The target was a DUF4426 domain-containing protein from Alteromonadaceae.

Target sequence: MNQRHIAYLLPLVTAFFLLLSGQAAAEQKKQLGDWDVHFIVVNTTFFTPEVARSYGIVRSKYNALVNISVLDKATKEAQVVSVSGTATNLLGTVKSLTFKRVQEEDAIYYLAPLSFNDRETFRFNIEVQRGNDTQTLKFQQEMFVE

Starting minibinder sequence: EDLLLKIFKEAVQIKKEFIAQGKSYQELLKAFKKYFKKVENNPDLKKIYDKNKDKIQKFFLKLILQ

Computed backbone of the complex, before any changes:
Amino acid sequence: MNQRHIAYLLPLVTAFFLLLSGQAAAEQKKQLGDWDVHFIVVNTTFFTPEVARSYGIVRSKYNALVNISVLDKATKEAQVVSVSGTATNLLGTVKSLTFKRVQEEDAIYYLAPLSFNDRETFRFNIEVQRGNDTQTLKFQQEMFVE
Amino acid sequence: EDLLLKIFKEAVQIKKEFIAQGKSYQELLKAFKKYFKKVENNPDLKKIYDKNKDKIQKFFLKLILQ
Repeated sequence: MNQRHIAYLLPLVTAFFLLLSGQAAAEQKKQLGDWDVHFIVVNTTFFTPEVARSYGIVRSKYNALVNISVLDKATKEAQVVSVSGTATNLLGTVKSLTFKRVQEEDAIYYLAPLSFNDRETFRFNIEVQRGNDTQTLKFQQEMFVE
Repeated sequence: EDLLLKIFKEAVQIKKEFIAQGKSYQELLKAFKKYFKKVENNPDLKKIYDKNKDKIQKFFLKLILQ
């Protein structure tokens, strides 16, 4: 078994090892009602200046981007919804998340900036709503300056 | 085969392997950054990347966000 292979040696990652891997750790999504709600928080320094500008993102080592993407569970089609929420740190400081809708072809992203300090942990409380269907997403994430 | 399509297929494979191996999101981001460095160091891939920069970056972003 090749335990020290570099990530780009794709033919060396055998089908046997792939069959044994857990699936949920790399995908951040929850099934809420009739929706698959994808969520991720990324450092804005991951984005090139050009992409950040096109999405209205202010790049900073102290800025993260909260993304919510809502797909119909059966069809996997992106859904237009209302997204709102907060990020609360361990000291009880509450930050409101202002989501902006960005549409790229068949994808819809709900993007909210979030400022953070190194090693700050946030508890997220996010509502996804369309008509009378309201779903709540909660998760926690520690942030690191990169 | 189109070099642009090759870049997209390699990105999908990288994500599939990280999901299958249960690796962290941070490890996936590092793998994508390393792949972009490989693209910069290959003249043929760099030409394709430079001509299609927005499409490639948005495709990788979609893989990251969904």

However plausible they look, the structures and binding effects described here were computed, not measured.

The first mutant combined glutamate 17 to aspartate, phenylalanine 18 to tyrosine and lysine 34 to glutamate, which improved predicted affinity. Tyr18 grazed the target's Ala25, Glu27 and Gln28, where Phe18 had grazed Ala26, and the other two positions had no lasting contact. Such light contacts hardly explained the gain, but this became the working design.

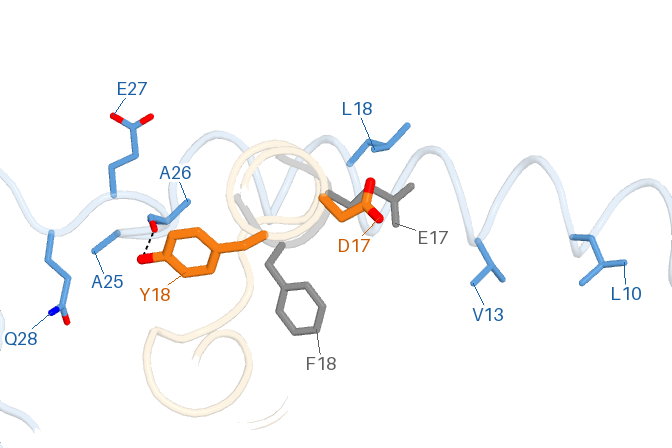
Phenylalanine 18 to tyrosine and glutamate 17 to aspartate, with old side chains gray, new ones orange and target residues, including Ala25 through Gln28, blue. Throughout, dashed lines are the polar contacts of just the one model drawn; the discussion ignores those that don't recur across predictions.

Introducing isoleucine 64 to leucine and leucine 65 to phenylalanine brought an improvement in modelled binding. Position 64 stayed against the target's Phe46. Phe65 kept the target's Asn67 and Tyr109 as neighbours, added Ile40, and moved its backbone hydrogen bond from Asn67 to Ser69. The ring may have filled this partly hydrophobic patch better, though neither substitution was tested alone. Both were kept.

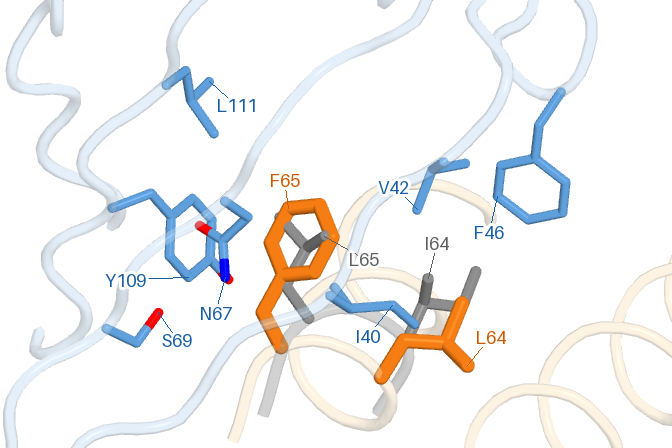
Isoleucine 64 to leucine and leucine 65 to phenylalanine, near target Ile40, Phe46, Asn67 and Tyr109.

With lysine 33 to phenylalanine, predicted binding went down. Either side chain could rest on the target's Phe46, but only lysine formed a salt bridge with its Glu146. Losing that charge pair was the likely cost, and Lys33 stayed.

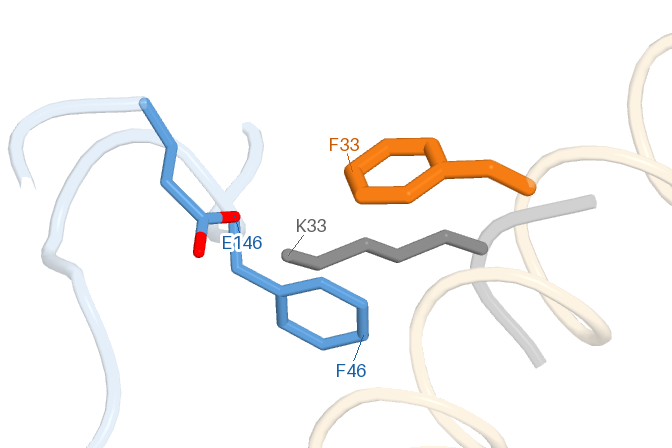
Lysine 33 to phenylalanine, beside target Phe46 and Glu146.

Computed binding was about the same for lysine 23 to arginine with glutamine 66 to serine. Arg23 brushed the target's Ala25, while position 66 traded a backbone hydrogen bond to the target's His38 for a faint touch. Neither was adopted.

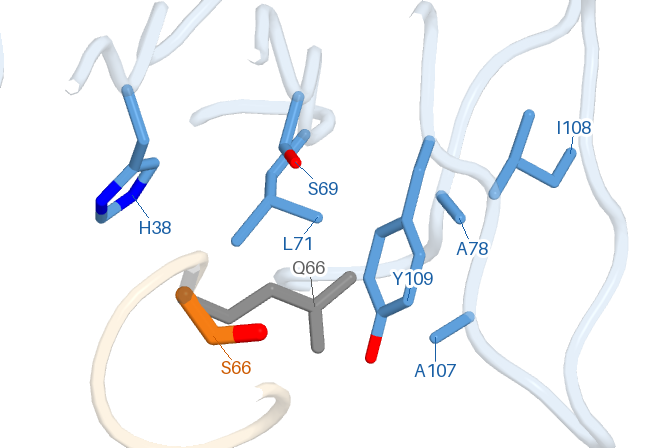
Glutamine 66 to serine, near target His38, Ser69 and Tyr109.

Phenylalanine 36 to leucine was predicted to improve on the working design, and was carried forward. Neither residue consistently met the target. The binder's Asp54 gained a contact with the target's Glu50, but the reason for the benefit remained unclear.

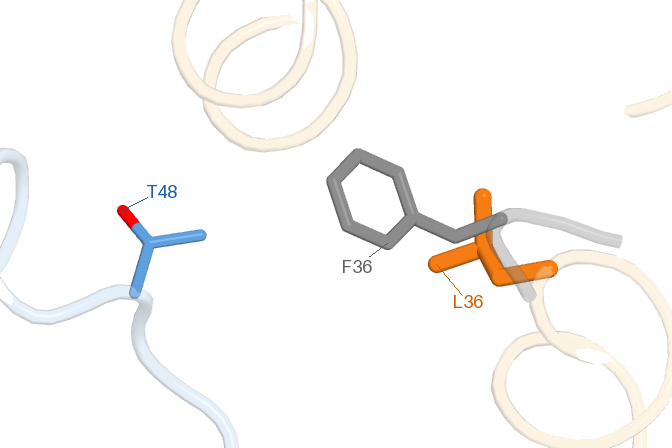
Phenylalanine 36 to leucine, with target Thr48.

Glycine 22 to leucine with leucine 29 to methionine greatly weakened predicted affinity. Met29 still met the target's Phe46, but the binder shifted, its Lys33 and Leu64 left that ring, and the salt bridge to the target's Glu146 broke. Replacing a flexible loop glycine might have contributed, though the two effects could not be separated. The pair was dropped.

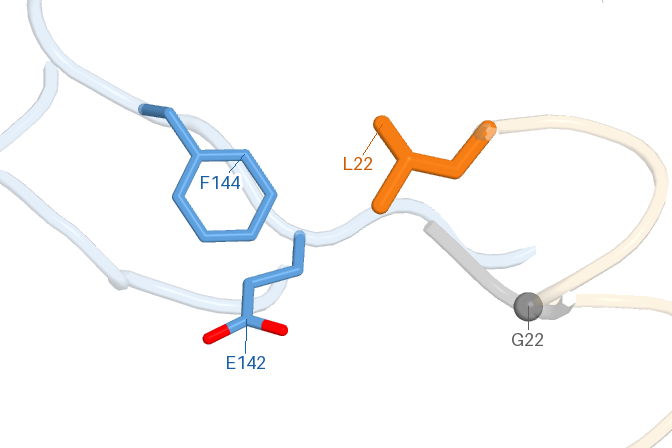
Glycine 22 to leucine, with target Glu142 and Phe144 and the old binder overlaid on the new pose.

Introducing lysine 15 to asparagine, lysine 23 to isoleucine and lysine 33 to glutamine produced a steep decline in modelled binding. In a shifted pose, Asn15 reached the target's Phe17 and Ile23 its Leu20, while Gln33 held neither Phe46 nor Glu146 on the target. This again suggested that Lys33 mattered, without isolating it. None was kept.

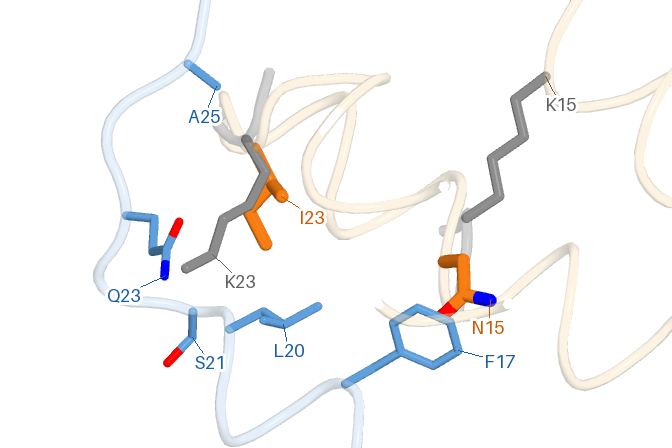
Lysine 15 to asparagine and lysine 23 to isoleucine, near target Phe17 and Leu20, with the old binder overlaid on the new pose.

With glutamine 21 to arginine, predicted binding moved in no clear direction. Neither side chain engaged the target steadily, so the added charge apparently had no partner there. Gln21 stayed.

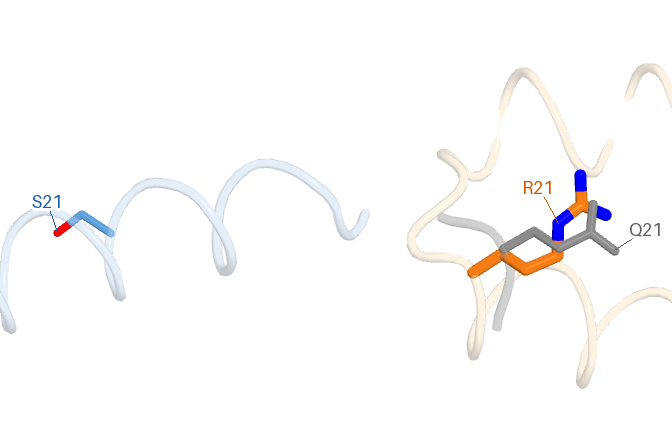
Glutamine 21 to arginine, with target Ser21.

Computed binding was essentially unaltered by glutamine 21 to asparagine, glycine 22 to tryptophan and glutamine 57 to isoleucine. Asn21 stayed clear of the target and Trp22 only skimmed it. Ile57 still touched the target's Phe46 and Thr48 but lost glutamine's hydrogen bonds to them. New hydrophobic contacts, from the binder's Phe60 and Phe65 to the target's Phe46 and Leu111 respectively, may have compensated. The working design stood.

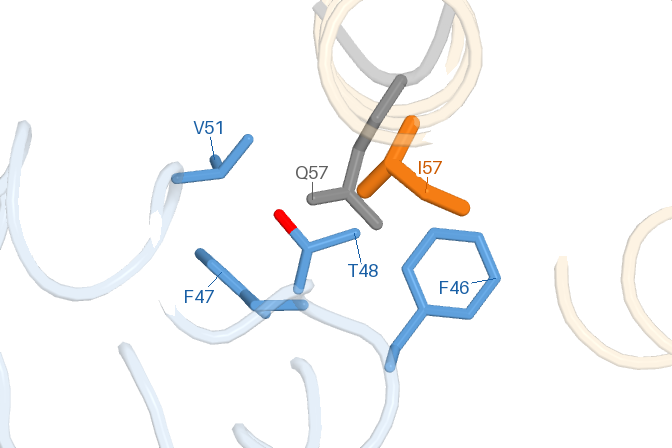
Glutamine 57 to isoleucine, among target Phe46, Phe47, Thr48 and Val51.

The mutant with isoleucine 19 to leucine, lysine 33 to alanine and phenylalanine 65 to threonine was predicted to bind far more weakly than the working design. Leu19 lost only a slight touch, but Ala33 gave up the target's Phe46 and Glu146. Thr65 retained the target's Tyr109 while losing Ile40 and Asn67. Trimming two likely anchors at once probably did the damage, and the mutant was discarded.

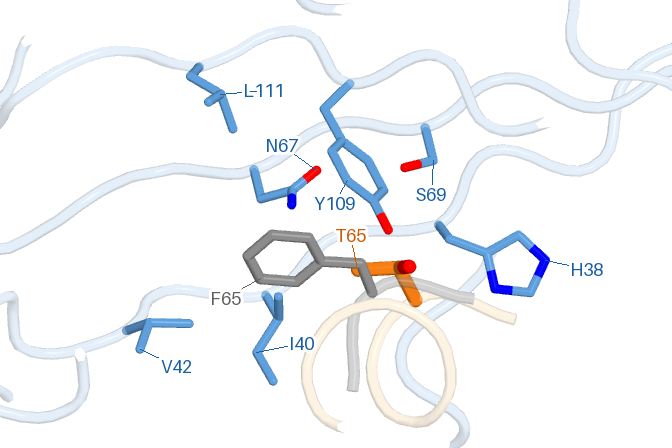
Phenylalanine 65 to threonine, near target His38, Ile40, Asn67 and Tyr109.

Glutamine 26 to threonine left predicted affinity roughly as it was. Both residues made only glancing contact with the target's Gln141, and a new backbone hydrogen bond from the binder's Tyr25 to the target's Gln28 brought no evident benefit. Gln26 remained.

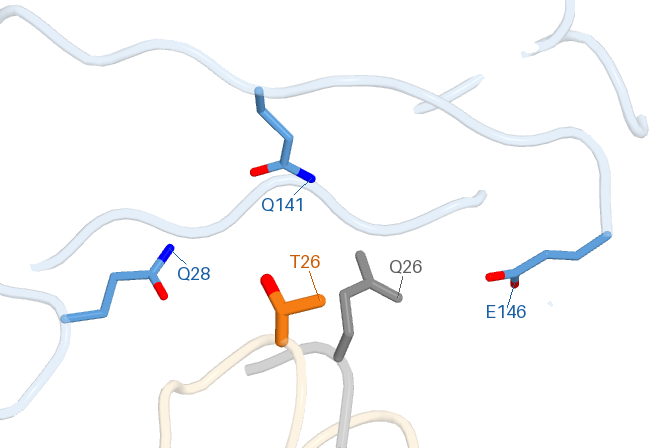
Glutamine 26 to threonine, near target Gln28 and Gln141.

Introducing lysine 62 to phenylalanine gave no real shift in modelled binding. A salt bridge with the target's Asp106 gave way to nonpolar contact with its Ala107, suggesting an even trade or a bridge of little value. Lys62 was retained.

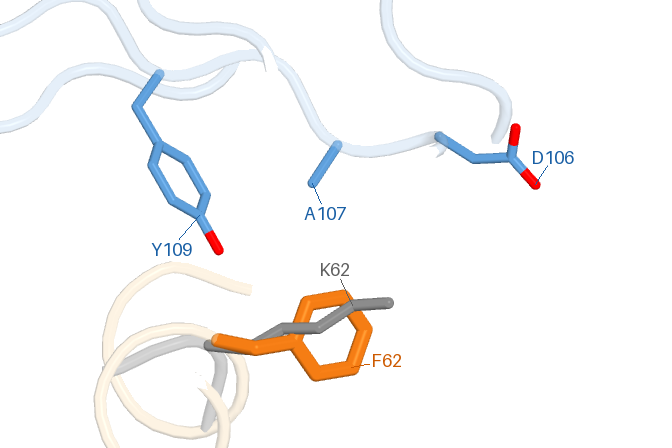
Lysine 62 to phenylalanine, beside target Asp106, Ala107 and Tyr109.

With glycine 22 to phenylalanine and glutamine 57 to valine, predicted binding fell sharply. The binder moved, and Phe22 lay against the target's Leu20 and Gln23. The short Val57 lost glutamine's hydrogen bonds and reached only the target's Thr48. Since an earlier mutant had tolerated both a bulky residue at 22 and the loss of those bonds, shorter reach or the altered pose seemed likelier causes. Neither substitution was kept.

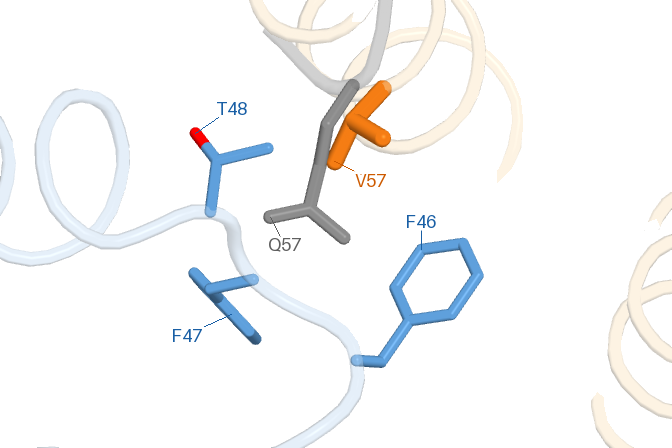
Glutamine 57 to valine, near target Phe46, Phe47 and Thr48, with the old binder overlaid on the new pose.

Weaker binding was computed for leucine 64 to tryptophan. The larger side chain added the target's Val42 to existing contacts with Ile40 and Phe46, but the binder's Phe65 lost its backbone hydrogen bond to the target's Ser69. The bulk may have nudged its neighbour out of place, and Leu64 stayed.

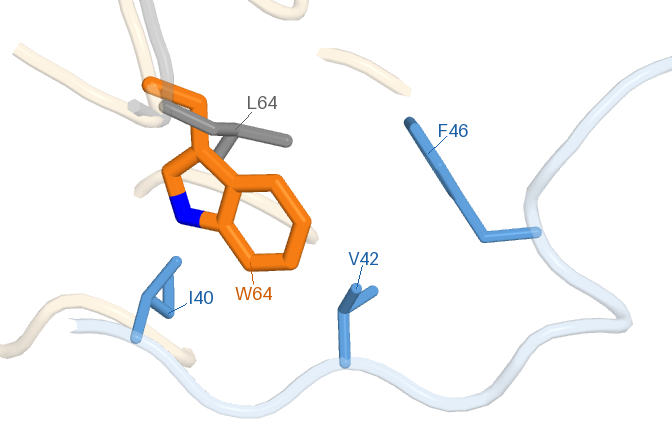
Leucine 64 to tryptophan, against target Ile40, Val42 and Phe46.

Leucine 28 to aspartate, leucine 61 to tyrosine and glutamine 66 to asparagine were together predicted to fall far below the working design. Tyr61 spread beyond the target's Phe46 and Phe47, even hydrogen bonding to Asn67. However, the pose changed, and backbone hydrogen bonds to the target's His38 and Ser69 disappeared. Asp28 had no stable target contact, though its charge could have disturbed the binder's own packing. All were dropped.

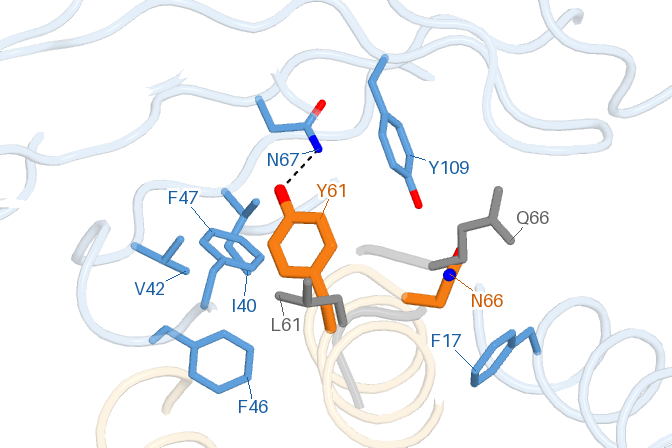
Leucine 61 to tyrosine and glutamine 66 to asparagine, near target Phe17, Phe47 and Asn67, with the old binder overlaid on the new pose.

Glutamine 57 to methionine improved predicted affinity. Methionine gave up the hydrogen bonds but lay along the target's Phe46, Phe47, Thr48 and Val51. A long, flexible, nonpolar chain seemed to cover this greasy patch in a way the shorter, branched isoleucine and valine had not. Met57 joined the working design.

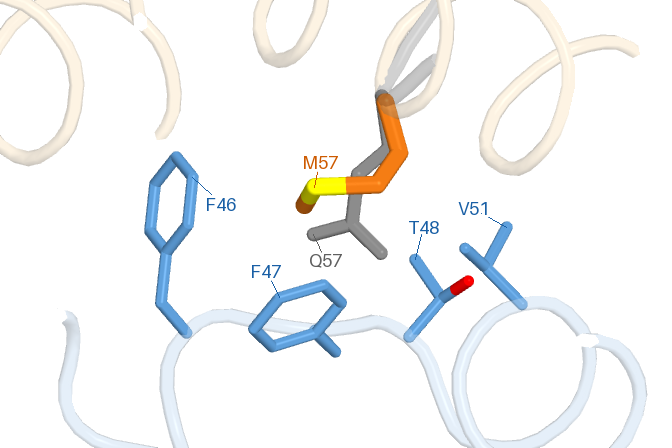
Glutamine 57 to methionine, among target Phe46, Phe47, Thr48 and Val51.

Introducing lysine 9 to serine, tyrosine 25 to serine and leucine 61 to valine yielded better modelled binding. Ser9 stayed off the interface, while position 25 moved from the target's Gln28 to its Ile40. Val61 left the target's Phe46, kept Phe47 and gained Tyr55 and Tyr109. Smaller side chains may have let the surfaces settle together, though none could be credited alone. All three were carried forward.

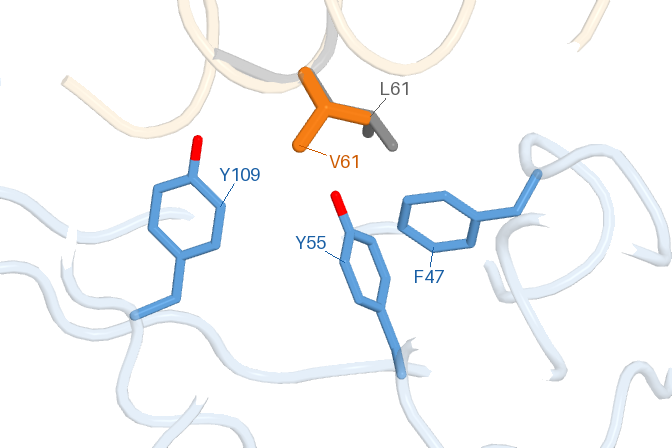
Leucine 61 to valine, near target Phe47, Tyr55 and Tyr109, with the old binder overlaid on the new pose.

With phenylalanine 65 to histidine, predicted binding dropped steeply. Histidine formed hydrogen bonds with the target's Asn67 but lost its Phe47 and Leu111, and the backbone hydrogen bonds to the target's Ser69 and His38 vanished. New polar bonds apparently could not replace a well-seated hydrophobic ring, so Phe65 stayed.

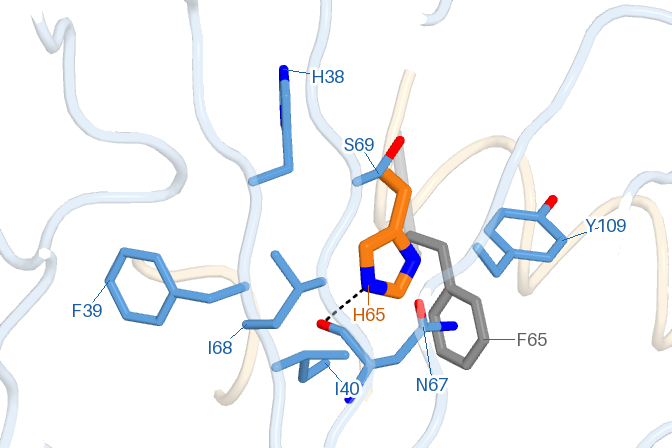
Phenylalanine 65 to histidine, among target His38, Ile40, Asn67, Ser69 and Tyr109.

The best design overall carried Ser9, Asp17, Tyr18, Ser25, Glu34, Leu36, Met57, Val61, Leu64 and Phe65. It was predicted to bind far better than the starting design, with a confidently modelled interface.

Final sequence: EDLLLKIFSEAVQIKKDYIAQGKSSQELLKAFKEYLKKVENNPDLKKIYDKNKDKIMKFFVKLLFQ

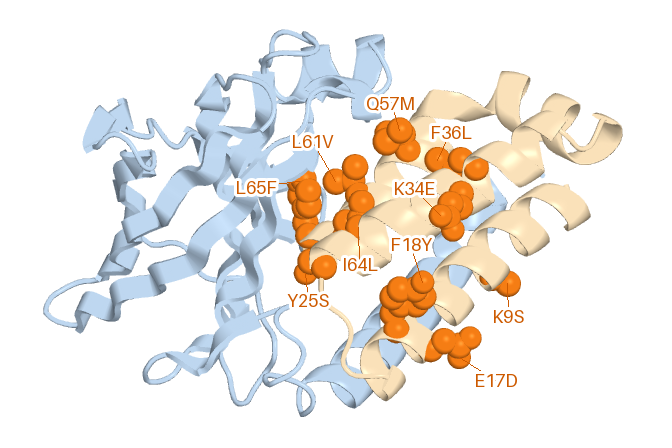
The final complex, with the target pale blue, the binder pale orange and the substituted side chains as orange spheres.

The predictions favored a binder whose third helix laid well-fitted hydrophobic side chains across the target's Ile40, Phe46, Phe47 and Tyr109. The clearest preferences were phenylalanine at binder position 65 and a long, nonpolar methionine at 57. A medium-sized leucine suited 64, and a compact valine appeared to suit 61, though it was never tested alone. On the second helix, they favored Lys33, which could both lean on the target's Phe46 and pair with its Glu146. The first helix also met the target's Leu9, Phe16 and Leu20 through nonpolar residues, but those contacts were not tested individually.

The predictions argued against polar residues at binder position 65, tryptophan at 64 and removing the charge at 33, and less certainly against valine at 57 or tyrosine at 61. Extra contacts tended not to help when they came at the cost of the backbone hydrogen bonds between the binder's tip and the target's His38 and Ser69.